# Nanobody design against an SMP-30/gluconolactonase/LRE family protein

The target, from Chloroflexota (possibly a single domain): MEVAPLHTRVEKQIQTAAGEIVLESHGGFPKDESNLYLLGADGKVIWKAEKPDPRTLYSRIKLNDDYTLSTYTINGHLCELDLKTGKIISSSSLS

The starting nanobody, numbered sequentially like the target: EVQLVESGGGTVQPGGSLRLSCEVSGTISSNPRMGWDRQAPGKQRELVATIATSGRIIYADSVKGRFAISRDKDKNTVYLEMNNLKPEDTAVYYCDVTAESLVTGLPVISWGQGTQVTVSS

Modelled complex:
Amino acid sequence: MEVAPLHTRVEKQIQTAAGEIVLESHGGFPKDESNLYLLGADGKVIWKAEKPDPRTLYSRIKLNDDYTLSTYTINGHLCELDLKTGKIISSSSLS
Amino acid sequence: EVQLVESGGGTVQPGGSLRLSCEVSGTISSNPRMGWDRQAPGKQRELVATIATSGRIIYADSVKGRFAISRDKDKNTVYLEMNNLKPEDTAVYYCDVTAESLVTGLPVISWGQGTQVTVSS
């Protein structure tokens, strides 16, 4: 699926049956929004990922074998997200 | 291709208990994630509990210590024990399964039709 980015460029896409999980590059992305989202086949955003801190952005994602989404923020949070909703189901600080 | 059948809902008084069951049938990959979501009137659907094939369990903060999720791997059945129920727990409870589609190879989420839980005096 071709994805038109919201603000920066597409860093990574993960395909699901519901659409594309999109991570945009955090450099230049507005910190009051989320650079990680699920985009439906109709081009509409299904969810924007919850952030552990409103002033951070995501830098990496991985879909786990157990269908959680492992994520890392630029300020050092490691989060697992619920694939259905994009909400945080576990979070820890690496600092 | 996957069918989910919830049971066990009903009406109880505050402090009461219910046990929800969900049988999953049809063609399903070997490593599904199973769980429960709920939707109260006028609110968005929210995660209640989820269990991975590894046995790792995650609960919403609002139900920790009161609800227990478990799974019977041999029967592809997931359970939700709900104790010390509060009026705030009133919602339609949906069973869910996330698994790889055997047709496309992509992660797919399936939900049941839901079962009503009502907590009222």
């Amino acid at each position: 699926m071709e994805v038109a980015p919201l603000h920066t460029r597409v860093e990574k896409q993960i395909q699901t049956a519901a659409g594309e999980i999109v991570l945009e590059s955090h450099g230049g992305f507005p910190k009051d929004e989320s650079n990680l989202y699920l985009l439906g086949a109709d081009g509409k955003v299904i969810w924007k990922a919850e952030k552990p801190d409103p002033r951070t952005l995501y830098s990496r994602i991985k879909l786990n074998d157990d269908y959680t989404l492992s994520t890392y923020t630029i300020n050092g949070h490691l989060c697992e997200l619920d694939l259905k909703t994009g909400k945080i189901i576990s979070s820890s600080s690496l600092s | 291709e996957v069918q989910l059948v919830e049971s066990g809902g009903g009406t109880v008084q505050p402090g009461g208990s219910l046990r929800l069951s969900c049988e999953v049938s049809g063609t399903i990959s070997s490593n599904p994630r199973m769980g429960w979501d709920r939707q109260a009137p006028g609110k968005q659907r929210e995660l209640v509990a989820t269990i991975a094939t590894s046995g790792r369990i995650i609960y919403a903060d609002s139900v920790k210590g009161r609800f227990a999720i478990s799974r019977d791997k041999d029967k592809n059945t997931v359970y939700l024990e709900m104790n010390n129920l509060k009026p705030e727990d009133t919602a339609v409870y949906y069973c869910d399964v996330t698994a790889e589609s055997l047709v496309t190879g992509l992660p797919v989420i399936s939900w049941g039709q839901g079962t009503q839980v009502t907590v009222s005096s």

All structures and shifts in binding described here were computed, and none was checked by experiment.

## The CDR loops

The first step, lysine in place of the binder's CDR3 Pro107, was predicted to destabilize the complex greatly. Proline had lain against target Tyr67 and shared a backbone hydrogen bond with target Ala17. The variant could not be placed reliably, perhaps because the rigid ring had helped shape the loop.

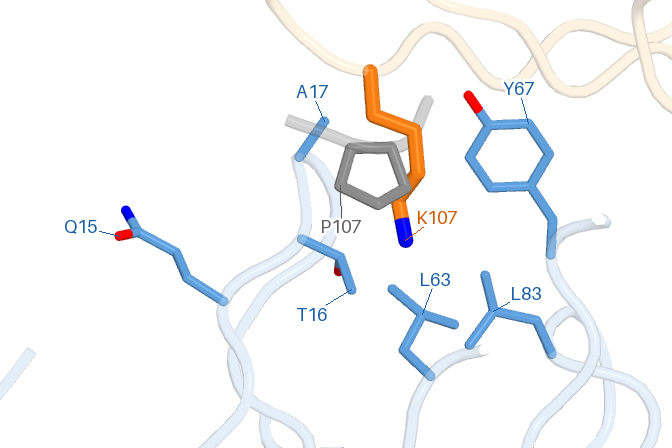
Lysine at 107, overlaid on the earlier pose near target Thr16, Ala17 and Tyr67, with the old side chain gray, the new one orange and target residues blue. These views use one predicted model apiece and draw its polar contacts as dashes; the text goes by what most predictions agree on, which may be fewer bonds.

Lysine in place of CDR1 Arg33, with asparagine in place of CDR2 Arg56, scored far below the starting design. Arg33 had held target Asp66 through a salt bridge and a hydrogen bond to its backbone, while Arg56 paired with target Glu80. Lysine has fewer hydrogen-bonding options and asparagine lacks the charge, but no dependable pose emerged and either could have been responsible.

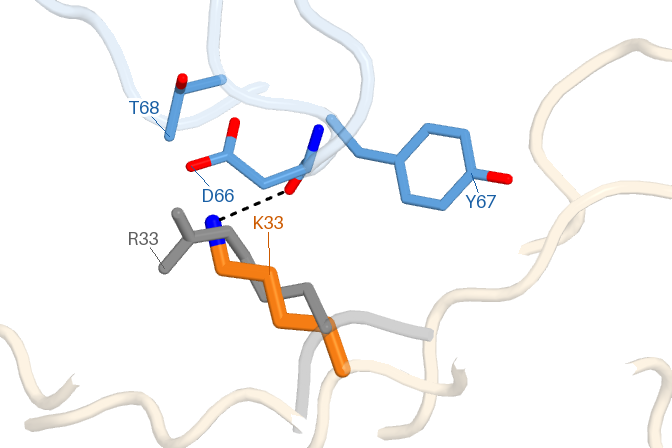
Lysine in place of Arg33, beside target Asp66, Tyr67 and Thr68.

With tyrosine in place of CDR3 Leu106, the nanobody was predicted to bind much more weakly. Leucine had rested along target Gln15, Thr16 and Ala17. The new pose was uncertain, though a rigid ring may fit that stretch poorly.

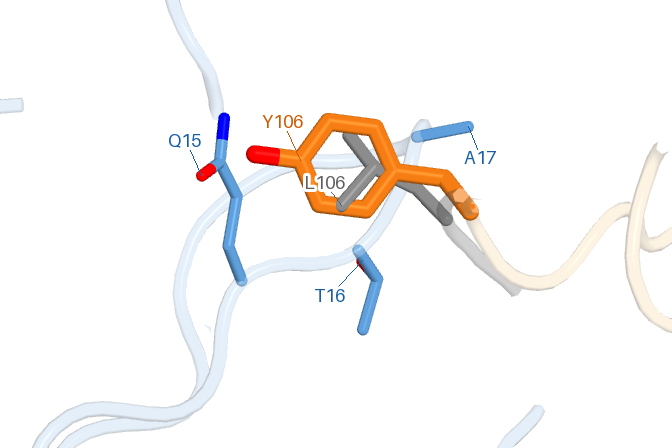
Tyrosine at 106, overlaid on the earlier pose by target Gln15, Thr16 and Ala17.

Arginine in place of CDR2 Ile58, together with valine in place of CDR3 Thr98, scored below the starting design. The original side chains had touched target Ile89 and Tyr67, respectively. Charge may suit the nonpolar Ile89 badly, but with paired changes and no settled pose, the cause stayed open.

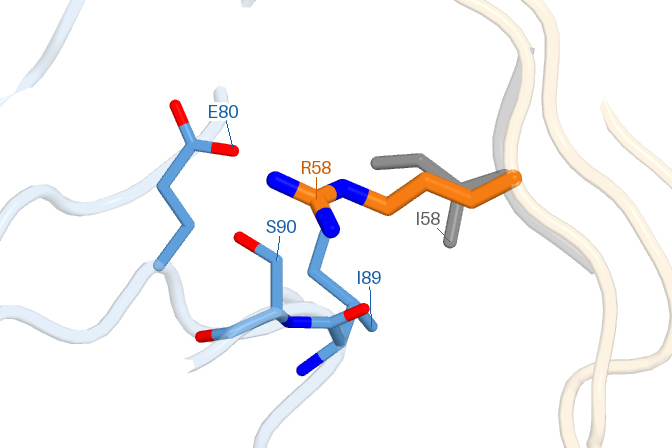
Arginine at 58, overlaid on the earlier pose near target Glu80, Ile89 and Ser90.

Serine in place of CDR1 Asn31 was predicted to destabilize the complex. Asparagine had only grazed target Asp65 and Tyr67, and the variant had no trustworthy pose, so the contacts did not explain the loss.

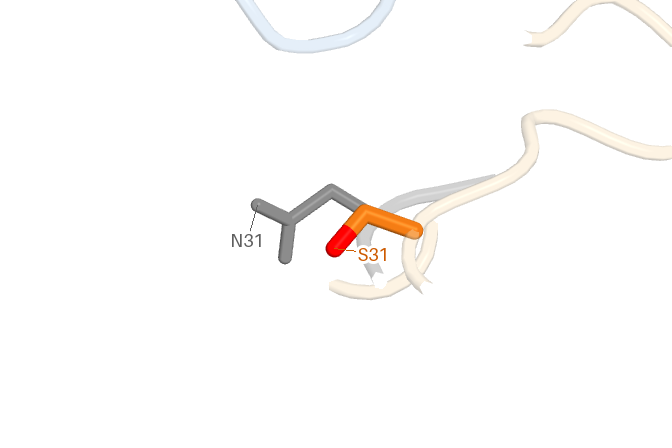
Serine in place of Asn31, with no target residue close enough to draw.

Leucine in place of Ile58, combined with aspartate in place of Pro107, scored far below the starting design. The old contacts were with target Ile89 and with Ala17 and Tyr67, respectively, and the new ones could not be resolved. Losing proline was a plausible cause, given the first step, although leucine may have contributed.

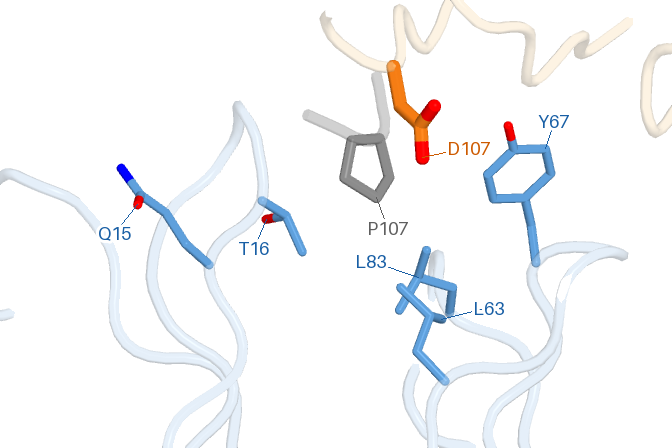
Aspartate at 107, overlaid on the earlier pose near target Thr16, Leu63, Tyr67 and Leu83.

## The Leu83 patch and the Asp66–Tyr67 loop

Phenylalanine in place of CDR3 Ile109 was predicted to stabilize the complex greatly, and this design became the current lead. Isoleucine had reached only target Lys84, whereas the ring also met Ala18 and Leu83, probably burying more nonpolar surface. Binder Trp111 gained contact with target Thr85. The improvement came even though binder Asp37 lost its salt bridge to target Lys84 and Pro107 lost contact with target Tyr67.

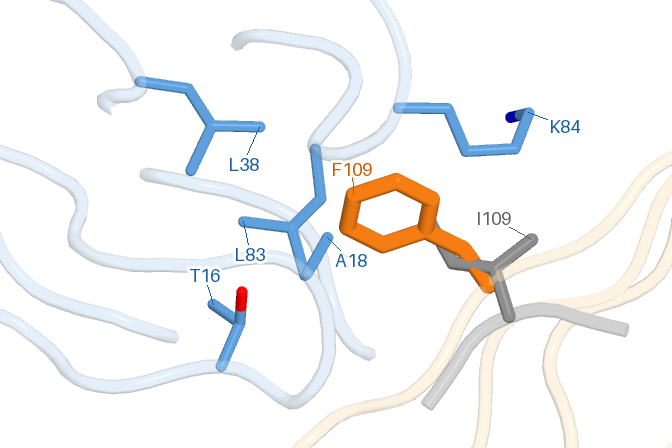
Phenylalanine in place of Ile109, among target Ala18, Leu83 and Lys84.

Leucine in place of Arg33 scored far below the current lead. It could make neither the salt bridge nor the hydrogen bond to target Asp66, and only brushed Asp66, Tyr67 and Thr68. Binder Glu100 also lost its backbone hydrogen bond to target Tyr67, suggesting that arginine had steadied neighboring contacts.

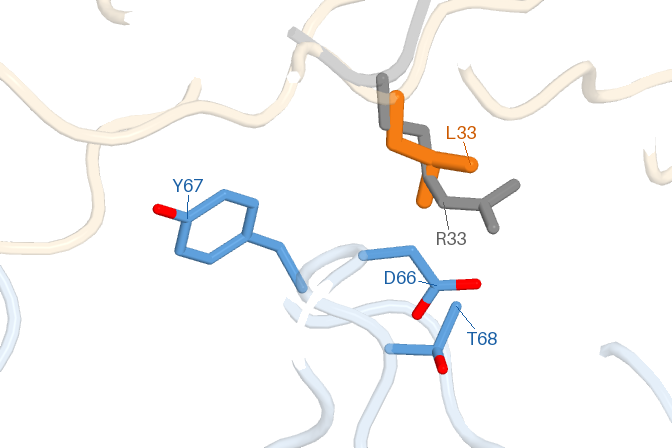
Leucine in place of Arg33, facing target Asp66, Tyr67 and Thr68.

The next step, phenylalanine in place of CDR1 Ser29, was predicted to weaken binding. Serine had been at the fringe of target Tyr67. The ring found no lasting partner, so it probably added exposed nonpolar surface for no return.

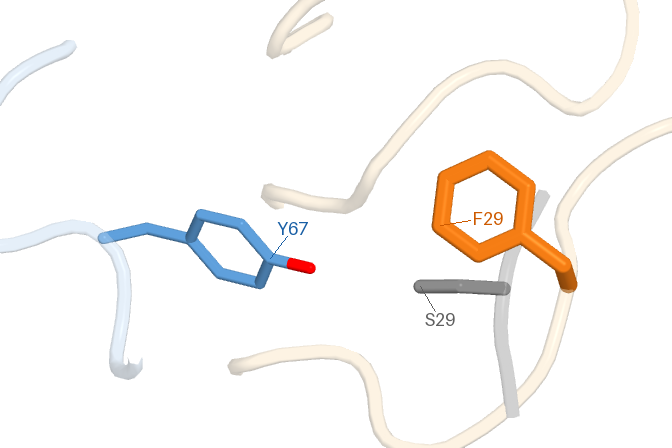
Phenylalanine in place of Ser29, shown with target Tyr67.

## The Ile89 strand and the surroundings of Tyr67

Tryptophan in place of Ile58, with arginine in place of CDR3 Glu100, scored above the current lead, and both were carried forward. Tryptophan kept the contact with target Ile89 and extended it to Lys87. Arginine retained the backbone hydrogen bond to target Tyr67 and now also lay against that residue. Binder Ser29 gained a hydrogen bond to the same tyrosine, and Arg33 a salt bridge to target Asp82. Broader packing or a better charge match near the acidic loop could have helped, but neither change was tested alone.

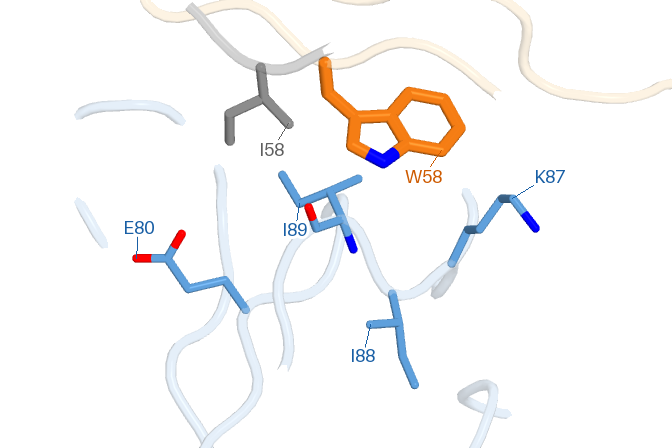
Tryptophan in place of Ile58, near target Lys87, Ile88 and Ile89.

Arginine in place of Pro107 was predicted to bind far more weakly. It preserved proline's contacts with target Thr16, Ala17 and Leu83, while adding packing with Leu63 and Tyr67, a hydrogen bond to the Asn64 backbone and a salt bridge to Asp65. However, binder Arg33 lost its bonds to target Asp66 and Asp82. The new contacts apparently could not repay that loss or the removal of proline's rigidity.

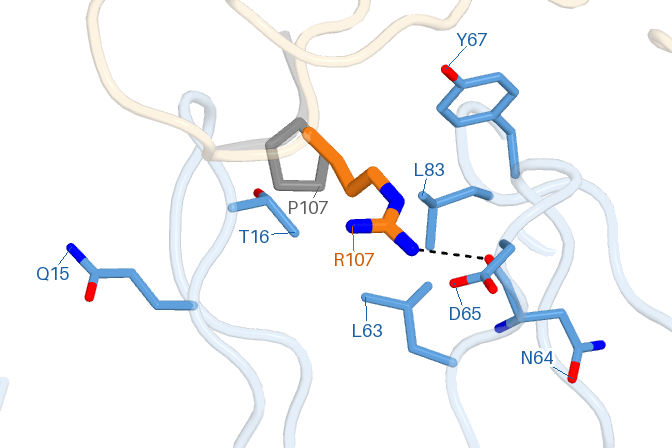
Arginine in place of Pro107, near target Leu63, Asn64, Asp65 and Tyr67.

With lysine in place of CDR1 Pro32, the design was predicted to bind more tightly and became the current lead. Both residues merely skimmed target Tyr67, so direct contact did not explain the gain. Binder Asn31 formed a backbone hydrogen bond to that tyrosine, while Arg33 gave up its bridge to target Asp82. A freer backbone may have let CDR1 settle better.

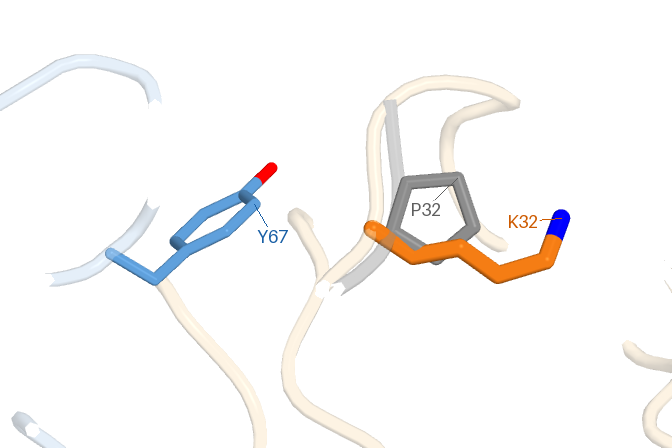
Lysine in place of Pro32, shown with target Tyr67.

## Lys84 and the neighboring loops

Tyrosine in place of CDR3 Asp96 was predicted to destabilize the complex severely. It still touched target Lys84, but traded the salt bridge there for a hydrogen bond to target Asp82. Binder Asp37 took up a bridge to Lys84, while Trp58 lost contact with target Lys87. A small acid at 96 therefore seemed hard to replace.

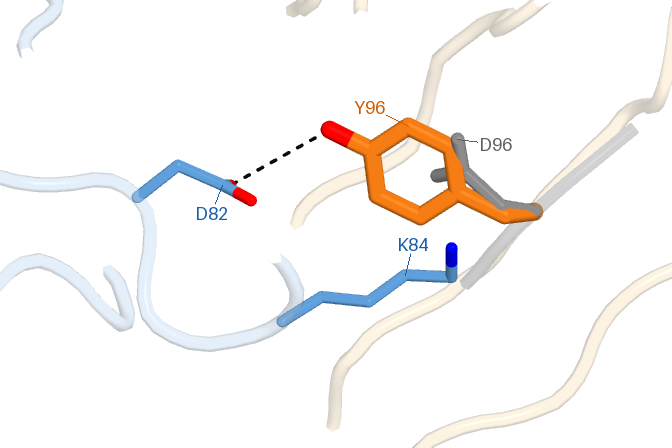
Tyrosine in place of Asp96, beside target Asp82 and Lys84.

Tryptophan in place of Lys32, plus methionine in place of Phe109, scored below the current lead. Position 32 remained marginal to target Tyr67. Methionine kept the contacts with target Thr16, Leu83 and Lys84 but missed Ala18. It may have filled the patch less well, although the tryptophan could also have been costly.

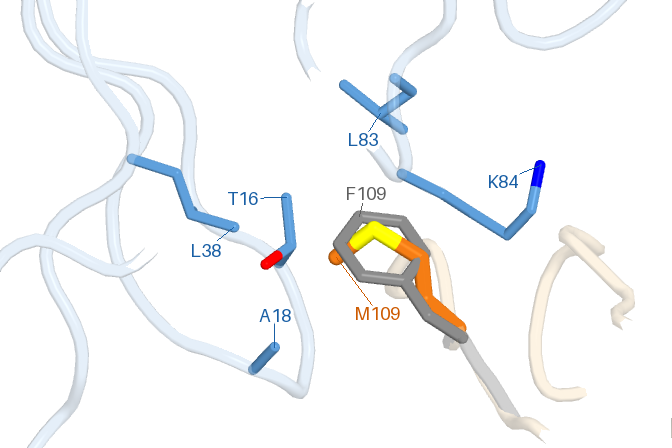
Methionine in place of Phe109, among target Thr16, Ala18, Leu83 and Lys84.

Glycine in place of Thr98, with tyrosine in place of Arg100, was predicted to bind much more weakly. Glycine all but lost threonine's contact with target Tyr67. Tyrosine kept arginine's packing and backbone bond there and also reached target Leu63. Lost packing, a looser loop or the missing positive charge could each have mattered.

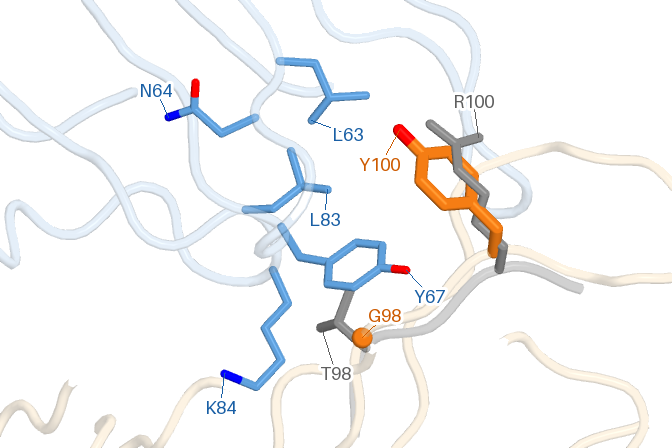
Tyrosine at 100 and glycine at 98, near target Leu63, Tyr67 and Leu83.

Leucine in place of Arg33, now on the updated lead, scored below it. The salt bridge and hydrogen bond to target Asp66 vanished, as did binder Arg100's backbone bond to target Tyr67. Binder Arg56 formed a bridge to Asp66, apparently without making up the difference.

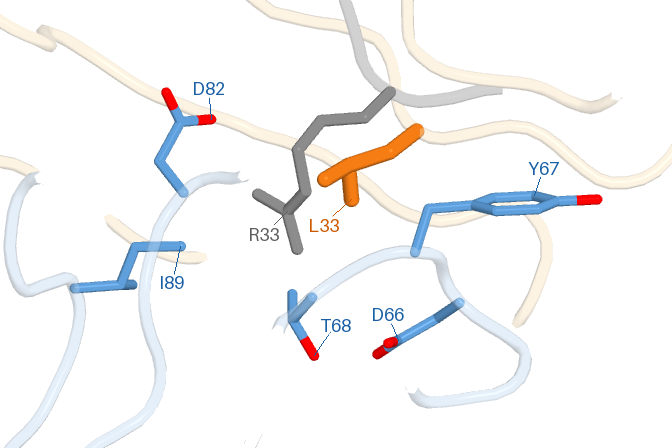
Leucine in place of Arg33, with target Asp66, Tyr67, Thr68 and Asp82.

## The complex as a whole

The best design carried Lys32, Trp58, Arg100 and Phe109. It scored far above the starting nanobody and had a confidently predicted interface.

Its sequence: EVQLVESGGGTVQPGGSLRLSCEVSGTISSNKRMGWDRQAPGKQRELVATIATSGRIWYADSVKGRFAISRDKDKNTVYLEMNNLKPEDTAVYYCDVTARSLVTGLPVFSWGQGTQVTVSS

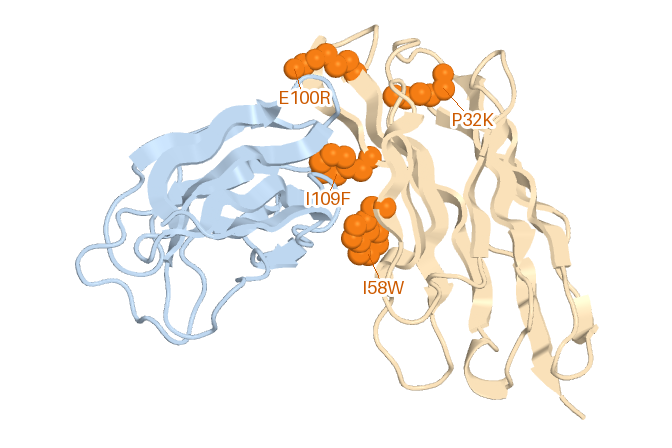
The final complex, with the target pale blue, the binder pale orange and side chains that differ from the start as orange spheres.

The predictions favored an aromatic ring at binder position 109, covering target Thr16, Ala18, Leu83 and Lys84, with Leu106 and Pro107 seating CDR3 along target residues 15 to 17. They also favored complementary charges: binder Arg33 against target Asp66, and binder Asp96 against target Lys84. Binder Arg56 paired with target Glu80, though it was never varied alone.

Around target Tyr67, the preferred binder residues were small polar ones at 29, 31 and 98, lysine over proline at 32, and arginine at 100. Tryptophan at 58 covered target Lys87 and Ile89, but its support, like that for Thr98 and Arg100, came only from paired changes.

The predictions argued against charged replacements for Pro107, aromatic rings at 29, 96 or 106, and added contacts that cost Arg33 its hold on target Asp66.